# Around the Carrier Serine: Fitting a Nanobody to D-Alanyl Carrier Protein

The most distinctive residue at this site is a serine, the one to which carrier proteins of this family attach their phosphopantetheine arm. The target is D-alanyl carrier protein from Viridibacillus, and the binder is a nanobody. Both the structures and the binding outcomes here are computed; none of them has been measured.

Target sequence: MEKQKVYELLAEVCQEDVVVEQPDIDLFEEGLLDSFGIITFLVEVEEKFGISVSITEFTREEWNTPNRIAEQLAERV

Starting binder sequence: QVQLQESGGGLVQPGGSLRLSCAASGSSISDYTLGWYRQPPGKQREWVATINEGLRTLYADSVKGRFAISRDNAKNTVYLQMNDLKPEDTAVYYCNAFLDGELSWGQGTQVTVSS

The predicted pose of the binder on its target:
């Protein structure tokens, strides 16, 4: 899984290029990703990357930055 | 913490309709993103529909045009209107509520679509 593709998808969902520019930014503390955005992202991940992630797997503790999200998705490829 | 209870499930013929309700207690749902999921027999739970606090909706392709999610914040309730039901819609349906990383699930209601 190329992390750049994950960053670009997050930037589309959040509508913010800072996600690509700062992959360690905290998406929840900075208000860049809300609950609806999480659902949108997970739907798009399945459609574009073929990876199915349950909403119960998506936690703020482990999925709070673009880099950590990319790492989590890489484990499921 | 919000507590959720689904109702309205049952046995229905193909082509029929059901309306599921999910009553919330313990907290207002006003700020929550709410959703419906289903678990078909012998399969994993799958996403069905989502509605946010601003009434934006998103649906799984398999139910788009047949199902409608709605919310009534005054009654602290989320609904799923299911039309043109098919045997493959048979599942236990769960509602959930999601806010600030907190996720709460209901107990589920059985929907069976069969002749």
């Amino acid at each position: 899984m190329e992390k750049q593709k994950v960053y670009e998808l997050l930037a589309e969902v959040c509508q913010e290029d800072v996600v690509v520019e700062q992959p360690d930014i905290d998406l929840f503390e900075e208000g860049l990703l809300d609950s609806f955005g999480i659902i949108t992202f997970l739907v798009e991940v399945e459609e574009k990357f073929g990876i199915s992630v349950s909403i119960t797997e998506f936690t703020r503790e482990e999925w709070n930055t673009p880099n950590r999200i990319a790492e989590q998705l890489a484990e499921r490829v | 913490q919000v507590q959720l209870q689904e109702s309205g499930g049952g046995l229905v013929q193909p082509g029929g309709s059901l309306r599921l309700s999910c009553a919330a207690s313990g907290s207002s749902i006003s700020d929550y993103t709410l959703g419906w999921y289903r678990q078909p027999p012998g399969k994993q739970r799958e996403w069905v529909a989502t509605i946010n606090e601003g009434l934006r909706t998103l649906y799984a392709d398999s139910v788009k045009g047949r199902f409608a999610i709605s919310r009534d914040n005054a009654k602290n309730t989320v609904y799923l209107q299911m039309n043109d039901l098919k045997p493959e819609d048979t599942a236990v349906y769960y509602c959930n509520a999601f806010l600030d990383g907190e996720l709460s699930w209901g107990q589920g209601t059985q929907v069976t679509v069969s002749s």

Residues are numbered sequentially along each chain, so binder numbers may differ from the usual antibody schemes. The serine is target Ser35, between Asp34 and Phe36. In the starting model, binder CDR1 and CDR3 meet Ser35, CDR2 lies over target Phe36, and CDR3 continues toward target Ile55, Thr56 and Arg60. Each trial changes one binder residue in the baseline, the best design so far.

## CDR3 beside Ser35

Problem: Trial 1 takes the starting design as its baseline. Please excuse the basic question, but what does D100W do to predicted affinity for the target?

Solution: It leaves it about where it was, so the baseline stands. Asp100, in CDR3, makes a backbone hydrogen bond to target Arg60. Trp100 packs on Phe28 and Arg60 instead, and its backbone bonds to Ser35. Meanwhile binder Tyr37 and Trp105 lose their packing on Ile55, and Trp47 loses Ile39. The new aromatic contacts are probably offset by those losses.

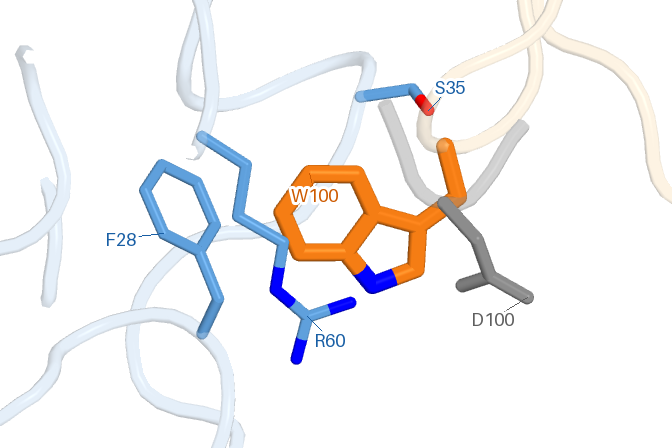
D100W in close-up, with the old side chain gray, the new one orange, and target residues Phe28, Ser35 and Arg60 blue. Only one of the repeated predictions is pictured each time, with dashes for its possible hydrogen bonds; the text goes by what most predictions agree on, which may be fewer bonds.

Problem: Trial 2 moves one residue back along CDR3. Rate L99Y as positive, negative, or null for predicted affinity.

Solution: Positive, most likely, and by a plain margin; Tyr99 joins the baseline. The contacts hardly explain it. Leu99 only grazes Ser35, and so does Tyr99. The one recorded gain is elsewhere, where binder Thr33 now also packs on Phe36.

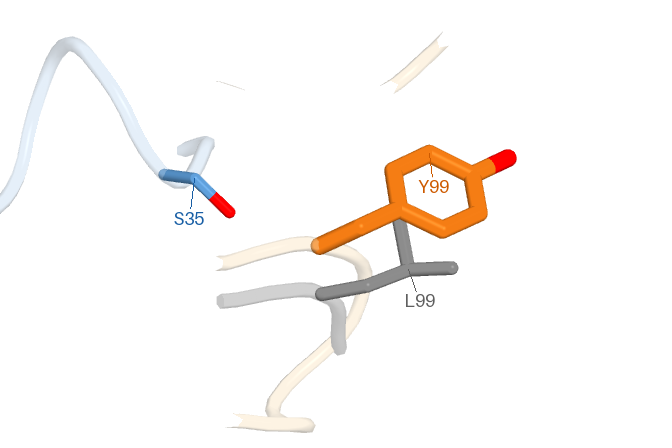
L99Y in close-up, with target residue Ser35.

## CDR2 over Phe36

Problem: Before I put L58I on the order sheet for trial 3, tell me: does it hurt predicted binding to the target?

Solution: Yes, predicted binding suffers badly, and the baseline keeps Leu58. This CDR2 leucine makes only light contact with target Phe36 and Thr40. With Ile58, the model no longer settles on a reliable placement of the binder. The two side chains are equally greasy and equal in size, so the contacts do not explain so large a drop.

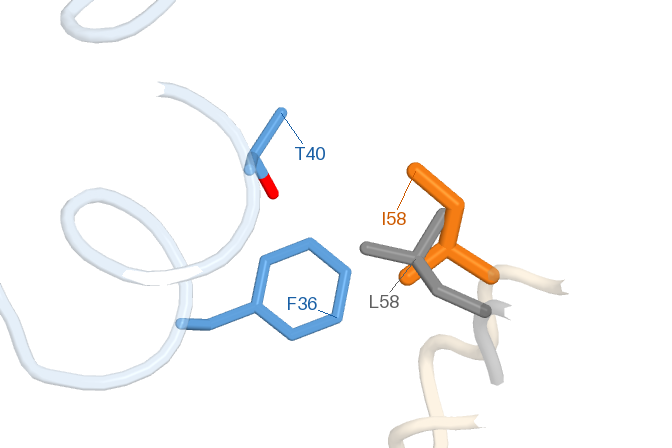
L58I in close-up, with target residues Phe36 and Thr40.

## The CDR3 tip and its neighbors

Problem: Could you kindly advise me whether G101F, in trial 4, weakens or strengthens the predicted grip of this binder on the target?

Solution: It strengthens it, by a large predicted margin, and Phe101 enters the baseline. Gly101 has no side chain to offer and only brushes Arg60. Phe101 packs on Phe28, Ile38, Phe58, Thr59 and Arg60, while the backbone of neighboring Asp100 gains a hydrogen bond to Ser35. Trp105 lets go of Ile55, a loss that the new contacts seem to outweigh. A large nonpolar ring likely suits this mostly hydrophobic patch.

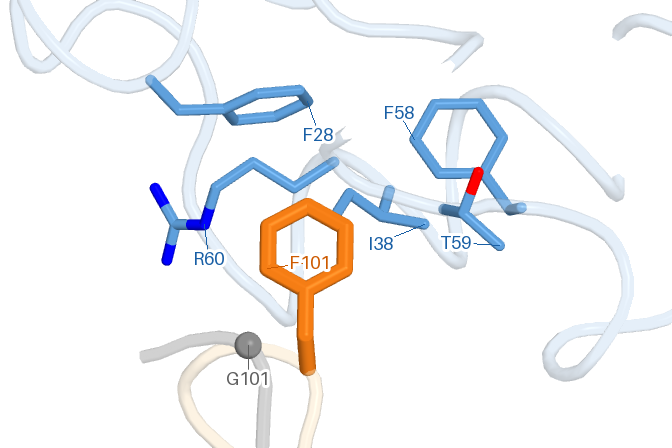
G101F in close-up, with target residues Phe28, Ile38, Phe58, Thr59 and Arg60.

Problem: Trial 5 turns to the far end of CDR3. Please excuse the basic question, but what does L103F do to predicted affinity for the target?

Solution: It reduces it sharply, so Leu103 stays in the baseline. Leu103 packs on target Ile55; Phe103 packs on Thr56 instead. Trp105 regains Ile55, but Phe98 loses it. The bulkier ring probably does not fit where leucine does, and the shift in neighboring contacts is consistent with that.

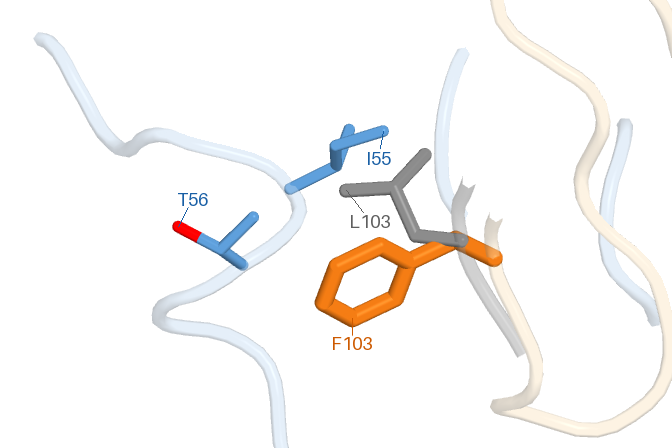
L103F in close-up, with target residues Ile55 and Thr56.

Problem: Trial 6 returns to the tip. Rate F101M as positive, negative, or null for predicted affinity.

Solution: Negative, most likely, by a plain margin; the baseline keeps Phe101. Met101 still packs on Phe58, Thr59 and Arg60 but gives up Phe28 and Ile38. Leu103 picks up Thr56, which does not appear to compensate. Methionine is nonpolar too, so the likely shortfall is the aromatic ring and its wider reach.

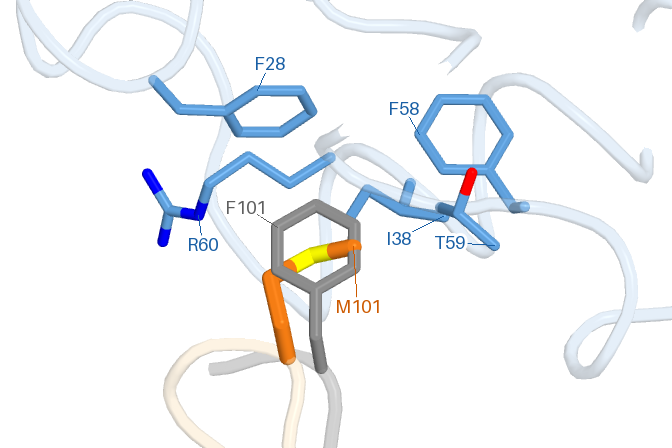
F101M in close-up, with target residues Phe28, Ile38, Phe58, Thr59 and Arg60.

## Arg56 in CDR2

Problem: Before I put R56F on the order sheet for trial 7, tell me: does it hurt predicted binding to the target?

Solution: No, it is essentially neutral by prediction, and the baseline is unchanged. Arg56 packs on target Phe36, and so does Phe56. Leu103 also gains contact with Thr56. Since a charged chain and an aromatic ring fare alike, the positive charge probably matters little here; what the two share is packing on Phe36.

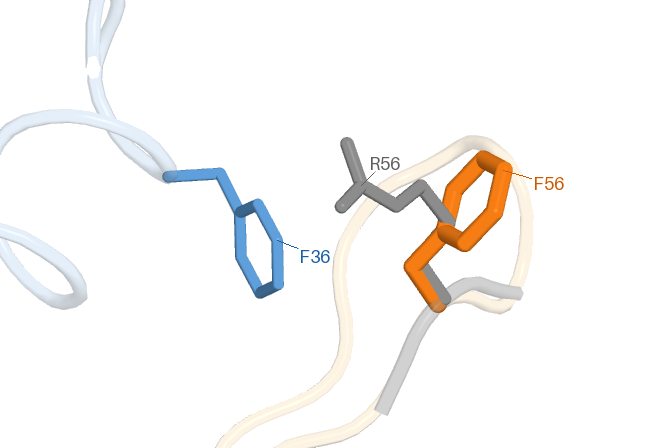
R56F in close-up, with target residue Phe36.

## The CDR3 tip, ring by ring

Problem: Could you kindly advise me whether F101W, in trial 8, weakens or strengthens the predicted grip of this binder on the target?

Solution: It weakens it, plainly though not drastically, and Phe101 stays. Trp101 packs on the same five target residues as Phe101. The difference lies next door: Asp100 loses both its backbone hydrogen bond to Ser35 and its salt bridge with Arg60. The larger ring probably keeps its own contacts at its neighbor's expense.

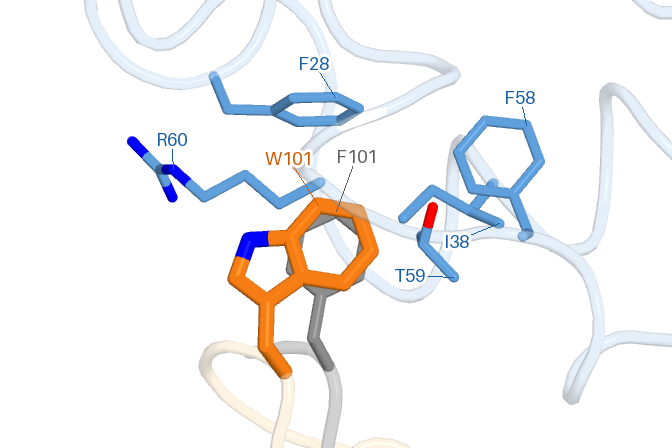
F101W in close-up, with target residues Phe28, Ile38, Phe58, Thr59 and Arg60.

Problem: Trial 9 tries a smaller, more polar ring. Please excuse the basic question, but what does F101H do to predicted affinity for the target?

Solution: It reduces it severely, so the baseline does not move. Phe101 packs across the whole patch from Phe28 to Arg60, whereas with His101 the modelled complex has no dependable arrangement, and no contacts can be read from it. Histidine's polarity is a likely handicap against mostly nonpolar neighbors.

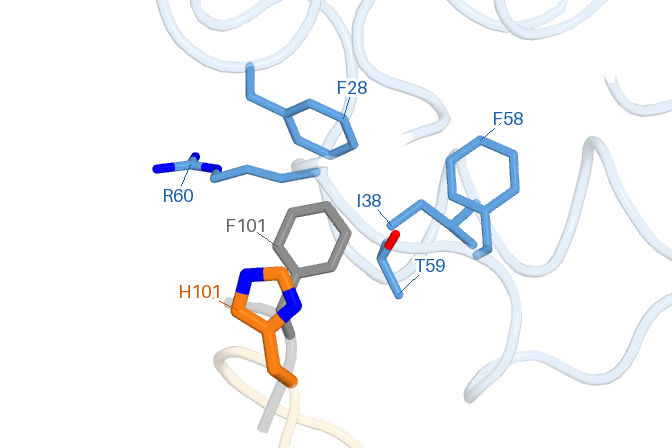
F101H in close-up, with target residues Phe28, Ile38, Phe58, Thr59 and Arg60.

## CDR1 and the body of CDR3

Problem: Trial 10 moves to CDR1. Rate T33R as positive, negative, or null for predicted affinity.

Solution: Negative, most likely, and strongly so; Thr33 remains in the baseline. Thr33 packs on target Ser35 and Phe36, and its side chain hydrogen-bonds to the backbone of Phe36. With Arg33, the prediction offers no trustworthy pose. A long, charged side chain is probably too big for a spot that a small one fills.

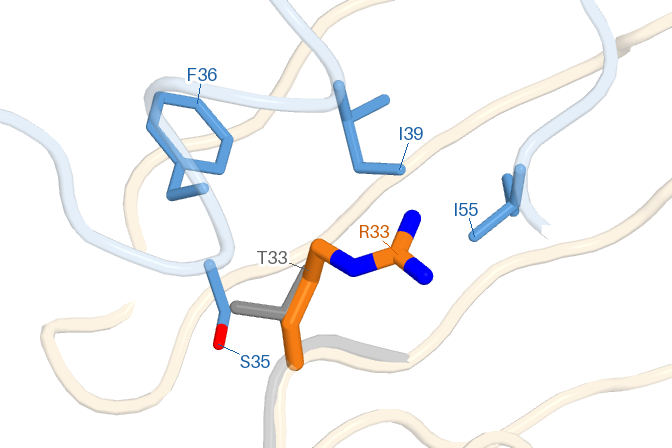
T33R laid onto the earlier design's pose, with target residues Ser35, Phe36, Ile39 and Ile55.

Problem: Before I put N96G on the order sheet for trial 11, tell me: does it hurt predicted binding to the target?

Solution: Yes, predicted binding suffers heavily, and Asn96 stays. This residue, early in CDR3, makes only slight contact with target Ile55, so lost contact alone hardly accounts for the result. With Gly96, the model cannot place the binder with confidence. Glycine makes a backbone more flexible, so a less well-held loop is a possible cause.

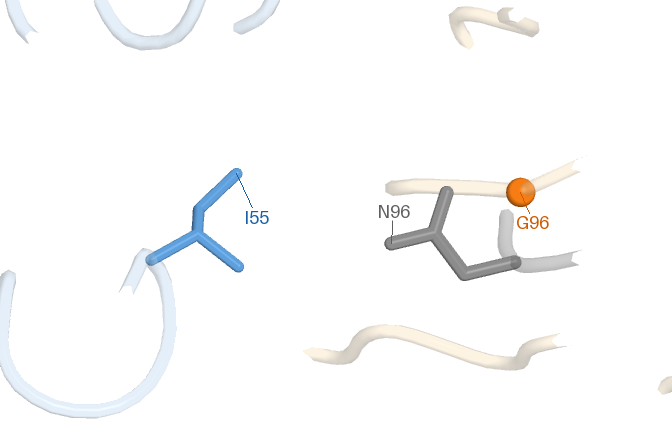
N96G in close-up, with target residue Ile55.

Problem: Could you kindly advise me whether L103W, in trial 12, weakens or strengthens the predicted grip of this binder on the target?

Solution: It weakens it greatly, and the baseline keeps Leu103. As with phenylalanine here, the new ring leaves target Ile55 and packs on Thr56. Thr33 also loses its packing on Phe36. Two bulky aromatics now fare badly at this position, so size is the likely problem.

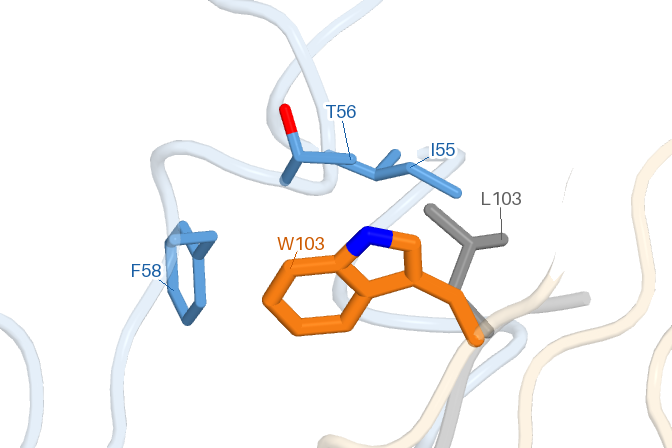
L103W in close-up, with target residues Ile55, Thr56 and Phe58.

Problem: Trial 13 adds a single hydroxyl group in mid-CDR3. Please excuse the basic question, but what does F98Y do to predicted affinity for the target?

Solution: It raises it, by a plain margin, and Tyr98 joins the baseline. Phe98 packs on target Ser35, Ile38, Ile39 and Ile55, and Tyr98 packs on exactly the same four. The ring's role is preserved, but the listed contacts do not show what the hydroxyl adds.

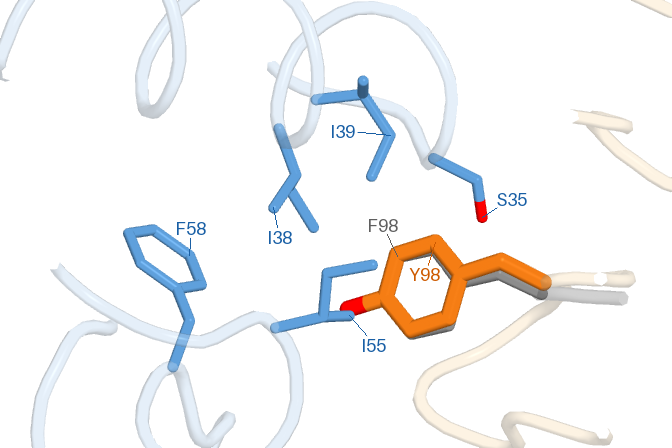
F98Y in close-up, with target residues Ser35, Ile38, Ile39, Ile55 and Phe58.

Problem: Trial 14 keeps a hydroxyl but removes the ring. Rate Y98S as positive, negative, or null for predicted affinity.

Solution: Negative, most likely, and by a wide margin; Tyr98 stays. Ser98 hydrogen-bonds to target Ser35 but no longer packs on the three isoleucines. Tyr37, Trp47 and Leu103 pick up some contacts, while Thr33 and Asp100 lose hydrogen bonds and Phe101 loses Thr59. One polar contact probably cannot replace a large aromatic surface.

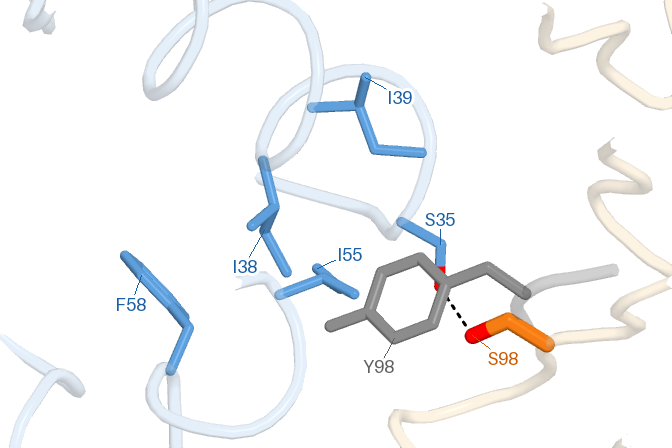
Y98S in close-up, with target residues Ser35, Ile38, Ile39, Ile55 and Phe58.

## The CDR2 edge

Problem: Before I put R56P on the order sheet for trial 15, tell me: does it hurt predicted binding to the target?

Solution: Yes, predicted binding suffers plainly, and Arg56 is kept. Pro56 merely skims target Phe36, where Arg56 packs. Binder Leu55 moves onto Phe36, but Thr50 loses Ile39 and Leu58 loses Thr40. Proline is small and rigid, so it likely covers Phe36 less well and disturbs its neighbors.

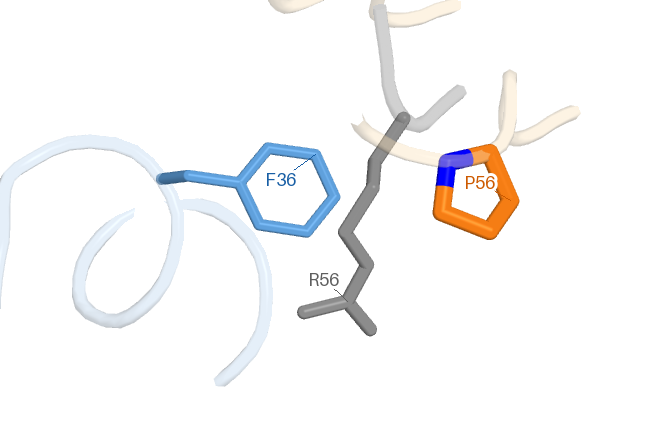
R56P in close-up, with target residue Phe36.

Problem: Could you kindly advise me whether L58P, in trial 16, weakens or strengthens the predicted grip of this binder on the target?

Solution: Neither; the predicted grip is essentially unchanged, and the baseline retains Leu58. Pro58 still packs on target Phe36 but gives up Thr40. Thr50 loses Ile39, while Leu103 gains Thr56. Keeping the Phe36 contact may be enough, though that does not explain why isoleucine fares so poorly here.

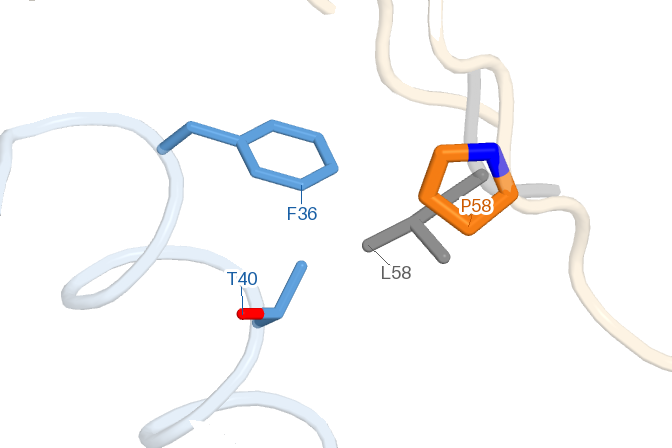
L58P in close-up, with target residues Phe36 and Thr40.

## The CDR3 tip and one hydroxyl

Problem: In trial 17, Please excuse the basic question, but what does F101Y do to predicted affinity for the target?

Solution: It reduces it drastically, so Phe101 stays. Phe101 packs on Phe28, Ile38, Phe58, Thr59 and Arg60; with Tyr101, no convincing bound arrangement emerges. The ring is retained, so the added polar hydroxyl is the likely offender in this largely nonpolar patch.

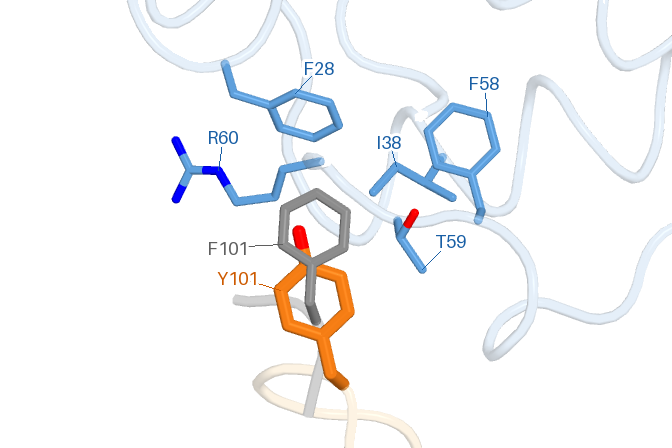
F101Y in close-up, with target residues Phe28, Ile38, Phe58, Thr59 and Arg60.

## The assembled interface

The best design carries L99Y, G101F and F98Y, and is predicted to bind far better than the starting one.

Final binder sequence: QVQLQESGGGLVQPGGSLRLSCAASGSSISDYTLGWYRQPPGKQREWVATINEGLRTLYADSVKGRFAISRDNAKNTVYLQMNDLKPEDTAVYYCNAYYDFELSWGQGTQVTVSS

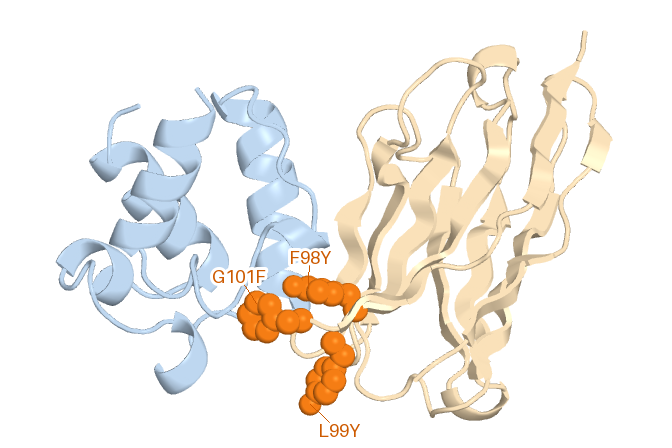
The whole final complex, with the target pale blue, the binder pale orange, and the side chains that differ from the start shown as orange spheres.

## What this target wants from a binder

The predictions favor a CDR3 that presents aromatic rings to the target. Position 101 carries much of the interface and wants phenylalanine: glycine leaves the patch from Phe28 to Arg60 nearly empty, methionine covers less of it, tryptophan costs Asp100 its contacts, and the polar rings of histidine and tyrosine fare worst. Position 98 also needs a large ring, for Ser35 and the isoleucines at 38, 39 and 55, but there tyrosine is preferred to phenylalanine. Tyrosine at 99 is favored too, for reasons the contacts leave open.

Position 103 favors leucine against Ile55; avoid bulky aromatics. Position 33 suits a small side chain that can hydrogen-bond, as threonine does beside Phe36; avoid a long charged one. Keep Asn96, although its role is unclear.

In CDR2, the aim is to cover Phe36. Position 56 tolerates arginine or phenylalanine but not proline, while position 58 accepts leucine or proline but, puzzlingly, not isoleucine. Asp100 pairs with Arg60 in the final model, yet its replacement by tryptophan was neutral in the starting design, before Phe101 was present, so its importance now remains untested.